Target, a bacterial DUF1858 domain-containing protein: MIRYDKESEMDKKTIDLQKTVHALCSADPELAPLLAELGFTEIVKPIMLNTVGKVMTLPKGAAMRGIALPTIIRTLESHGYTVIEAPQEEKK

Starting minibinder, 92 residues: SLAAREFRKIIKELERRAKNILPDMRETILKLIEYHKKTLAAFVKNGGDKELFQGLKDFVKFMRDFLEWARREAEKAAAATGTTPAAVAANN

Predicted complex (target, then binder):
Amino acid sequence: MIRYDKESEMDKKTIDLQKTVHALCSADPELAPLLAELGFTEIVKPIMLNTVGKVMTLPKGAAMRGIALPTIIRTLESHGYTVIEAPQEEKK
Amino acid sequence: SLAAREFRKIIKELERRAKNILPDMRETILKLIEYHKKTLAAFVKNGGDKELFQGLKDFVKFMRDFLEWARREAEKAAAATGTTPAAVAANN
Repeated sequence: MIRYDKESEMDKKTIDLQKTVHALCSADPELAPLLAELGFTEIVKPIMLNTVGKVMTLPKGAAMRGIALPTIIRTLESHGYTVIEAPQEEKK
Repeated sequence: SLAAREFRKIIKELERRAKNILPDMRETILKLIEYHKKTLAAFVKNGGDKELFQGLKDFVKFMRDFLEWARREAEKAAAATGTTPAAVAANN
């Protein structure tokens, strides 16, 4: 029962929406071109990724650019990603 | 150099404007400004490296876009309360 999902999980990449864009793209270099297609064309450039990308997350970038987060999630899922949002720990 | 002088003027502009945005966005822009300062120092140290120069220009554009977005958010909050954007930003 749980066995047939293992191969899919090994091939699928997990995207945690609480991680920075830099962390996500460092784990999977193929993510950057996809984010550029979604409208994040500047943040994925190397210098920007290593600066701006260390403080930005996908939800924040989406809000700033007026991009619907559900659209981003659907596109990522259509490319084989599993999108999660870890339980929020409120920080002041 | 003339370029470094201009970027330092831009940093002062960004720091001044950062005082007038909503507190929840302020931490992000202040971190961005610190990354920008480090990139500028690298640009000066490396004799005006072309990629660093382009990165500085891209970074300035991003920070200005961020501040404009933050300004519009403060205007929306001010319209809801009948106050000025500066008063909304100061009212933590």

The site is a mostly helical patch of the target, where nonpolar Met48, Val52, Val55, Met56 and Met64 lie alongside polar Thr51 and positively charged Lys45, Lys54, Lys60 and Arg65. The binder meets it with Lys31, Leu32 and Tyr35 from helix 2, and with Asp58, Phe59, Lys61, Phe62, Asp65, Phe66 and Trp69 from helix 3.

All structures and binding changes here are a model's predictions, not laboratory measurements. Each mutant is made from, and compared with, the parent sequence, meaning the best design so far. Replacements are always in the binder.

Asp65Asn, in helix 3, is predicted to bind more weakly. The aspartate forms a salt bridge with target Arg65, whereas asparagine holds no lasting contact. The two side chains are nearly the same shape, so the missing negative charge is the likely cause.

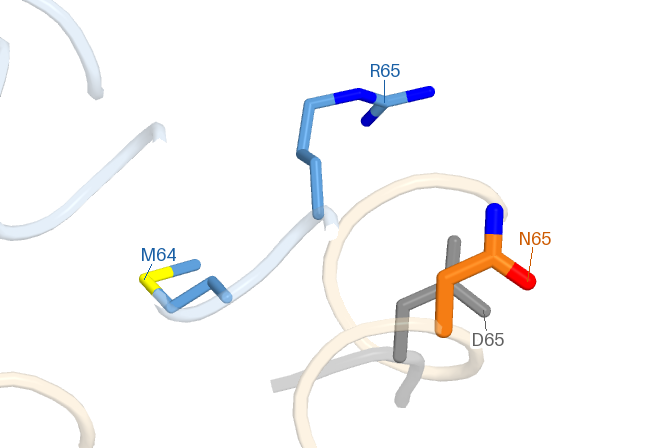
Asp65Asn beside target Met64 and Arg65, with the old side chain gray, the new one orange and target residues blue. Throughout, dashed lines are the polar contacts of just the one model drawn; the description keeps to bonds found in a majority of the models.

With Asp58Tyr, also in helix 3, computed binding goes down. Tyrosine still touches target Lys45 and Met48, but cannot form the aspartate's salt bridge to that lysine. Binder Trp69 picks up a contact with target Lys60, which apparently does not make up for the lost charge pair.

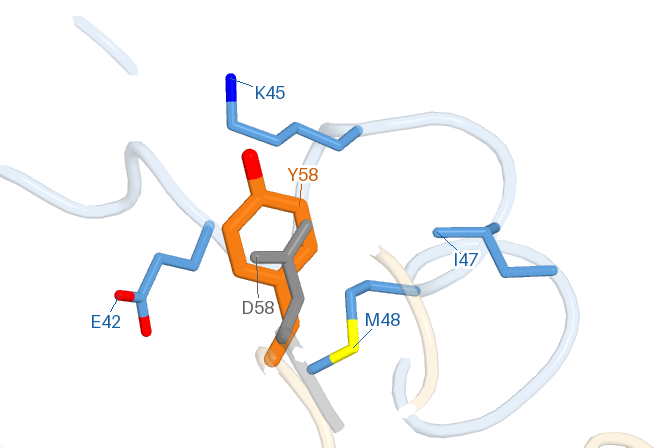
Asp58Tyr with target Glu42, Lys45, Ile47 and Met48.

Phe59Trp is less likely to bind, by the model. On helix 3, phenylalanine rests against target Met48, Thr51 and Val52, while tryptophan only grazes them, although binder Phe66 gains a contact with target Met56. A bigger ring need not pack better, and this one may fit the space poorly.

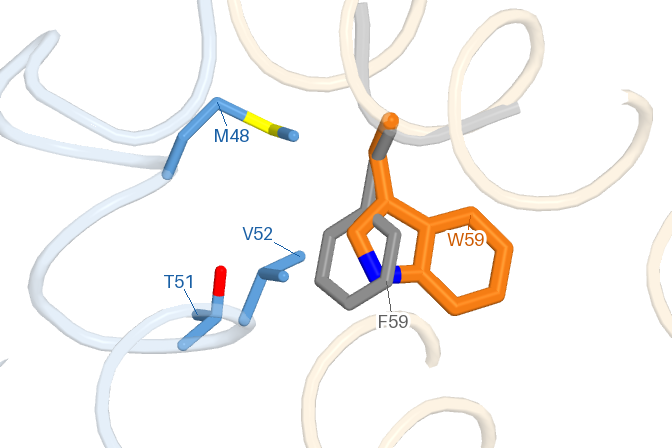
Phe59Trp with target Met48, Thr51 and Val52.

Computed binding falls sharply with Tyr35Lys, in helix 2. Tyrosine lies against target Thr51 and Lys54; lysine meets target Ile47 instead, and the binder shifts. New contacts form, but binder Lys31 and Leu32 both leave target Val55, and Leu32 also leaves target Val52. The ring may help hold helix 2 in position.

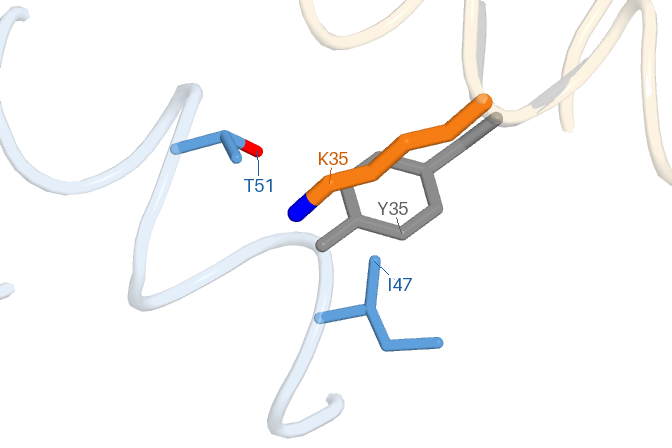
Tyr35Lys with target Ile47 and Thr51, the old binder overlaid on the new pose.

Leu32Trp is far less likely to bind, by the model. This helix 2 leucine nestles against target Val52 and Val55, and with tryptophan there the binder cannot be placed reliably. Crowding is a reasonable guess, though there are no trustworthy new contacts to check it against.

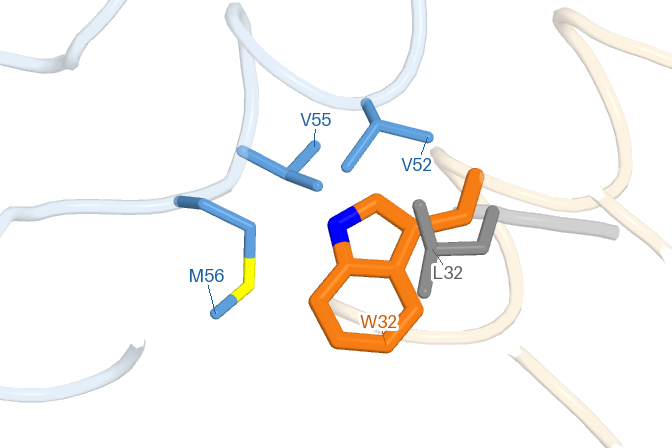
Leu32Trp overlaid on the parent's pose, with target Val52, Val55 and Met56.

Tyr35Gly is predicted to bind much more weakly. Glycine has no side chain to offer target Thr51 and Lys54, and the binder moves again: its Lys31 loses target Val55, and its Phe59 loses target Met48 and Thr51. Two very different replacements both disturb the pose, which points to the loss of tyrosine as the shared cause.

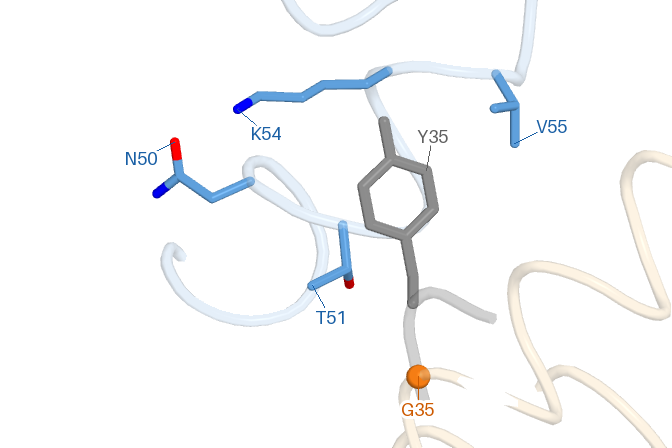
Tyr35Gly with target Asn50, Thr51, Lys54 and Val55.

Asp65Ala lowers computed binding. The salt bridge to target Arg65 disappears and alanine finds no stable partner, though binder Phe66 gains target Met56. Alanine generally suits a helix, so this result, like the asparagine one, suggests that the charge is what counts.

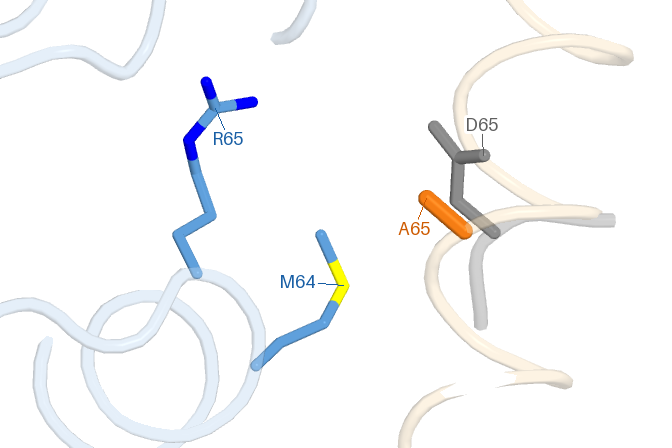
Asp65Ala with target Met64 and Arg65.

The helix 3 mutant Phe66Met is predicted to bind more weakly. Both side chains touch target Met64, so the contacts alone do not explain the drop. A rigid ring may simply cover that surface better than a flexible chain.

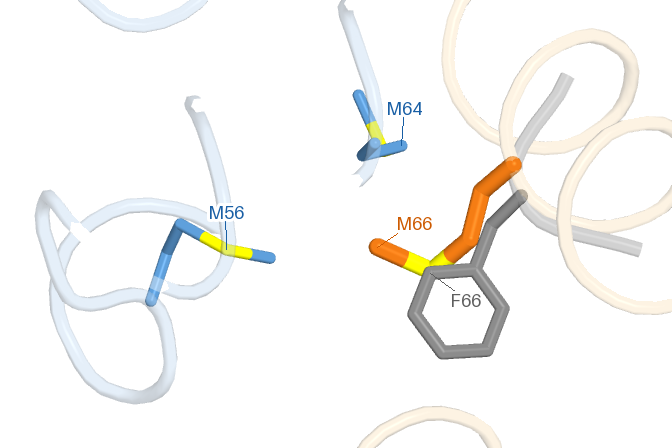
Phe66Met with target Met56 and Met64.

By the model, Trp69Leu is much less likely to bind. Tryptophan, further along helix 3, covers target Ala63 and Met64, and with leucine no dependable binding arrangement emerges. Leucine is also nonpolar, so the position probably needs the breadth or reach of a ring.

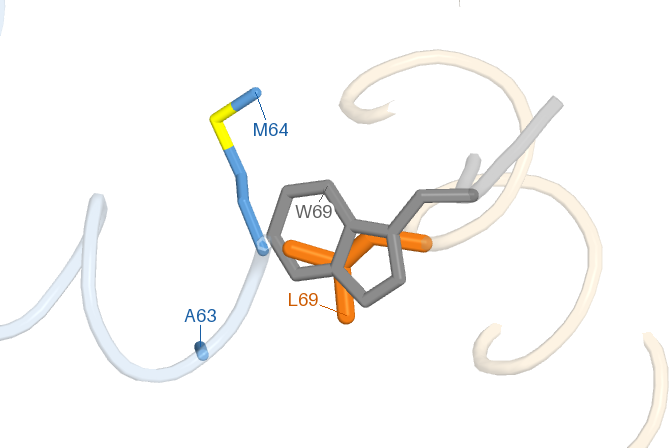
Trp69Leu with target Ala63 and Met64.

Computed binding goes down with Asp49Pro. Neither residue at this loop position keeps a contact with the target, yet the pose changes. Binder Lys31 and Leu32 lose target Val55 and binder Asp58 loses target Met48, while binder Tyr35, Phe66 and Trp69 find additional partners. Proline restricts the backbone and may alter how the helices are presented.

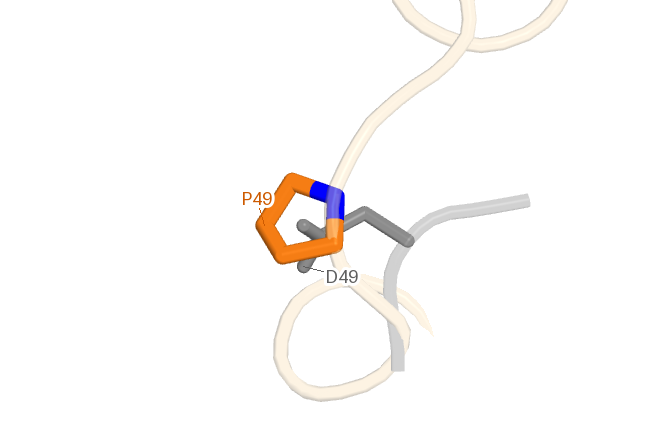
Asp49Pro, with the old binder overlaid on the new pose and no target residue near enough to draw.

Glu51Val, in helix 3, is predicted to bind more tightly. Old and new side chains alike only brush target Ile47, so the local contacts offer little explanation. Binder Thr28 now rests against target Val55, hinting at an indirect effect. This mutant becomes the parent sequence.

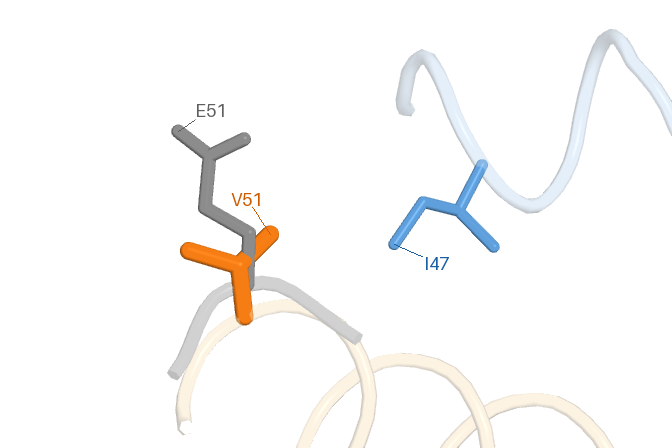
Glu51Val with target Ile47.

Met25Asn, in helix 2, is more likely to bind, by the model. Methionine has no consistent partner, whereas asparagine hydrogen-bonds to target Lys60. That lysine also gains a salt bridge with binder Asp24 and a contact with binder Phe66, and binder Trp69 adds a hydrogen bond to the backbone of target Ala63. Binder Thr28 gives up its hydrogen bond to target Lys60 and its packing against target Val55, and binder Lys61 no longer sits close to the like-charged target Arg65. The new network around the target lysine plausibly accounts for the gain. Asn25 joins Val51 in the parent sequence.

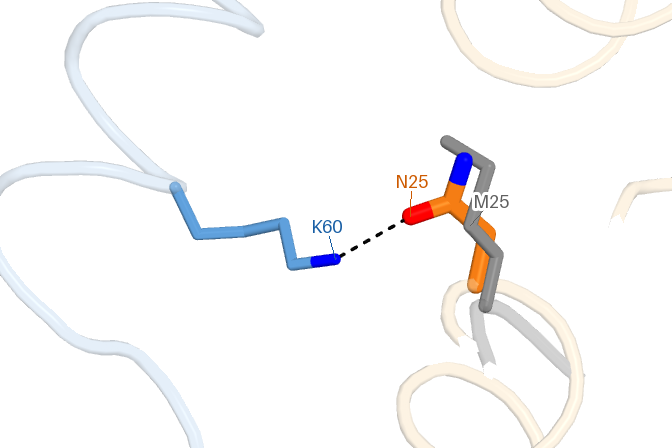
Met25Asn with target Lys60.

Phe62Met sends computed binding steeply down. From helix 3, phenylalanine spans target Met48, Val52, Met56 and Met64. Methionine keeps the first two but trades the others for target Glu42 and Ile43. Binder Asn25 and Phe66 also lose target Lys60, and binder Tyr35 loses target Val55. The ring seems to anchor the center of the interface, supporting contacts well beyond its own.

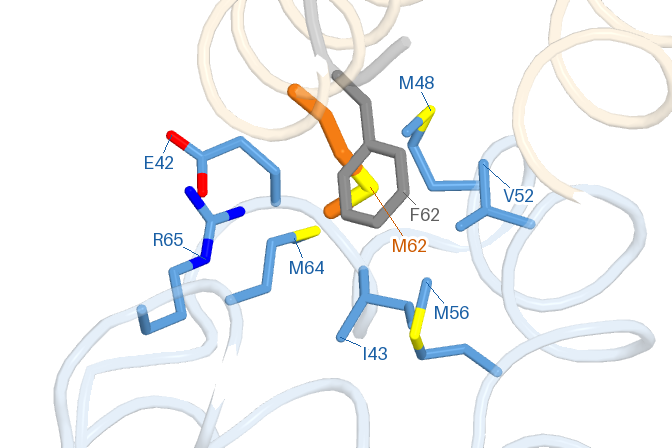
Phe62Met with target Glu42, Ile43, Met48, Val52, Met56, Met64 and Arg65.

With Phe59Gln, computed binding goes up. In the current parent sequence the ring lies against target Thr51 and Val52; glutamine instead hydrogen-bonds to that threonine. The gain comes even though binder Lys61 again approaches target Arg65. Taken with the earlier tryptophan mutant, this suggests that a polar partner for the threonine is worth more here than aromatic bulk. Gln59 is carried forward.

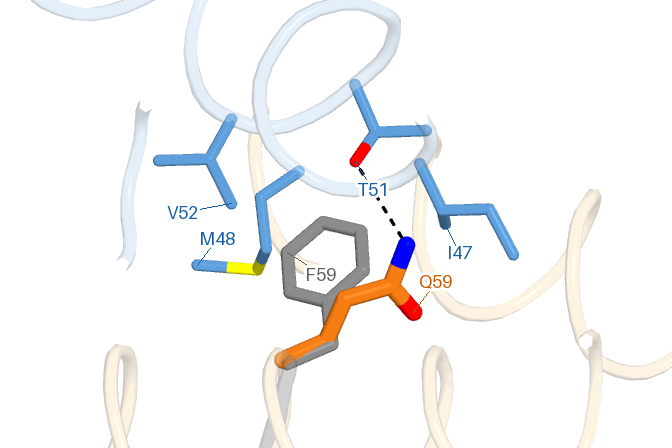
Phe59Gln with target Ile47, Met48, Thr51 and Val52.

Trp69Phe leaves predicted binding about the same. Phenylalanine still covers target Ala63 and Met64, but lacks tryptophan's contact with target Lys60 and its hydrogen bond to the Ala63 backbone. Leucine fared much worse, albeit in an earlier parent sequence, so an aromatic face appears to matter more than that bond. Trp69 stays.

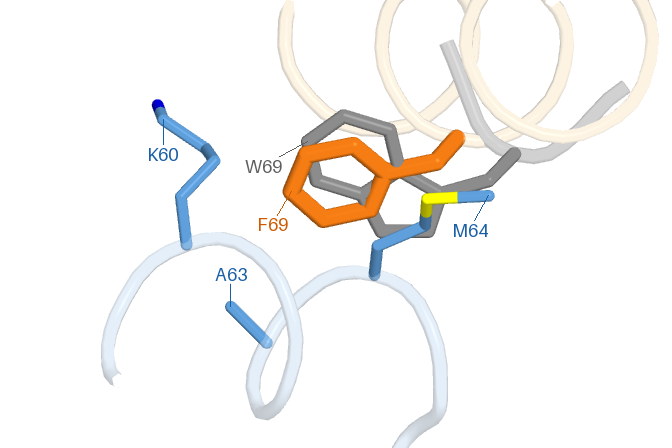
Trp69Phe with target Lys60, Ala63 and Met64.

Thr28Ile, in helix 2, is about as likely to bind as the parent sequence, by the model. Threonine only skims target Val55, Met56 and Lys60, while isoleucine sits more firmly against Val55 and Lys60. The added packing brings no clear benefit, and Thr28 is kept.

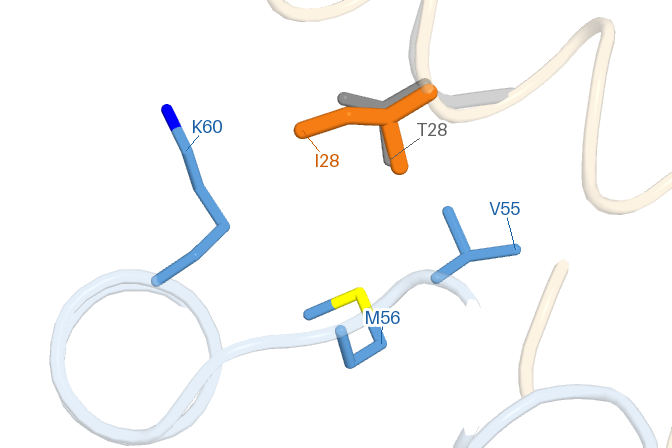
Thr28Ile with target Val55, Met56 and Lys60.

Computed binding is essentially unchanged by Leu32Met. Methionine meets target Val52 and Val55 just as leucine does. Unlike tryptophan, it is close to leucine in size, which probably explains why it is tolerated. The parent sequence retains Leu32.

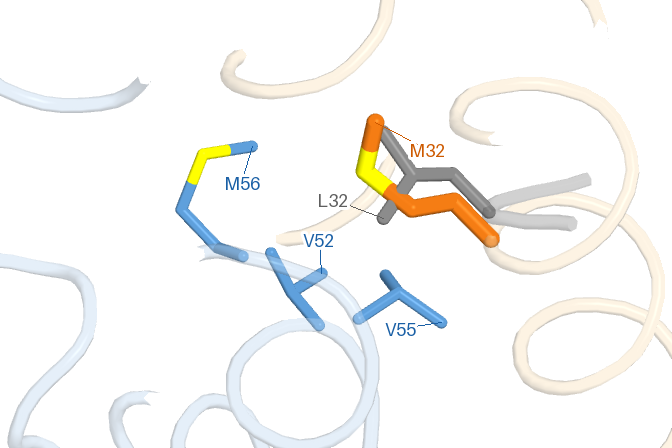
Leu32Met with target Val52, Val55 and Met56.

The best design overall is Met25Asn/Glu51Val/Phe59Gln, which the model rates far more likely to bind than the start.

Its sequence: SLAAREFRKIIKELERRAKNILPDNRETILKLIEYHKKTLAAFVKNGGDKVLFQGLKDQVKFMRDFLEWARREAEKAAAATGTTPAAVAANN

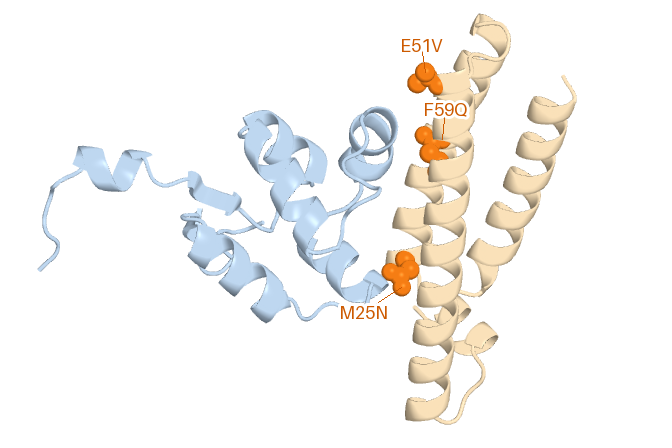
The whole final complex, with the target pale blue, the binder pale orange and the side chains of Met25Asn/Glu51Val/Phe59Gln as orange spheres.

The predictions favor a binder that covers this target's methionines and valines with well-fitted nonpolar side chains. On helix 3, that means phenylalanine at 62 and 66 and an aromatic ring, tryptophan or phenylalanine, at 69. On helix 2, it means a medium-sized leucine or methionine at 32, with tyrosine at 35 lying across target Thr51, Lys54 and Val55.

Around that core, the predictions favor matched polar partners: binder Asp58 for target Lys45, binder Asp65 for target Arg65, binder Asn25 for target Lys60, and binder Gln59 for target Thr51. Valine is preferred to glutamate at binder position 51, for reasons the contacts leave unclear. The binder changes to avoid, by the model, are removing the rings at 35, 62, 66 or 69, removing the negative charges at 58 or 65, placing tryptophan at 32 or 59, and putting proline in the loop at 49.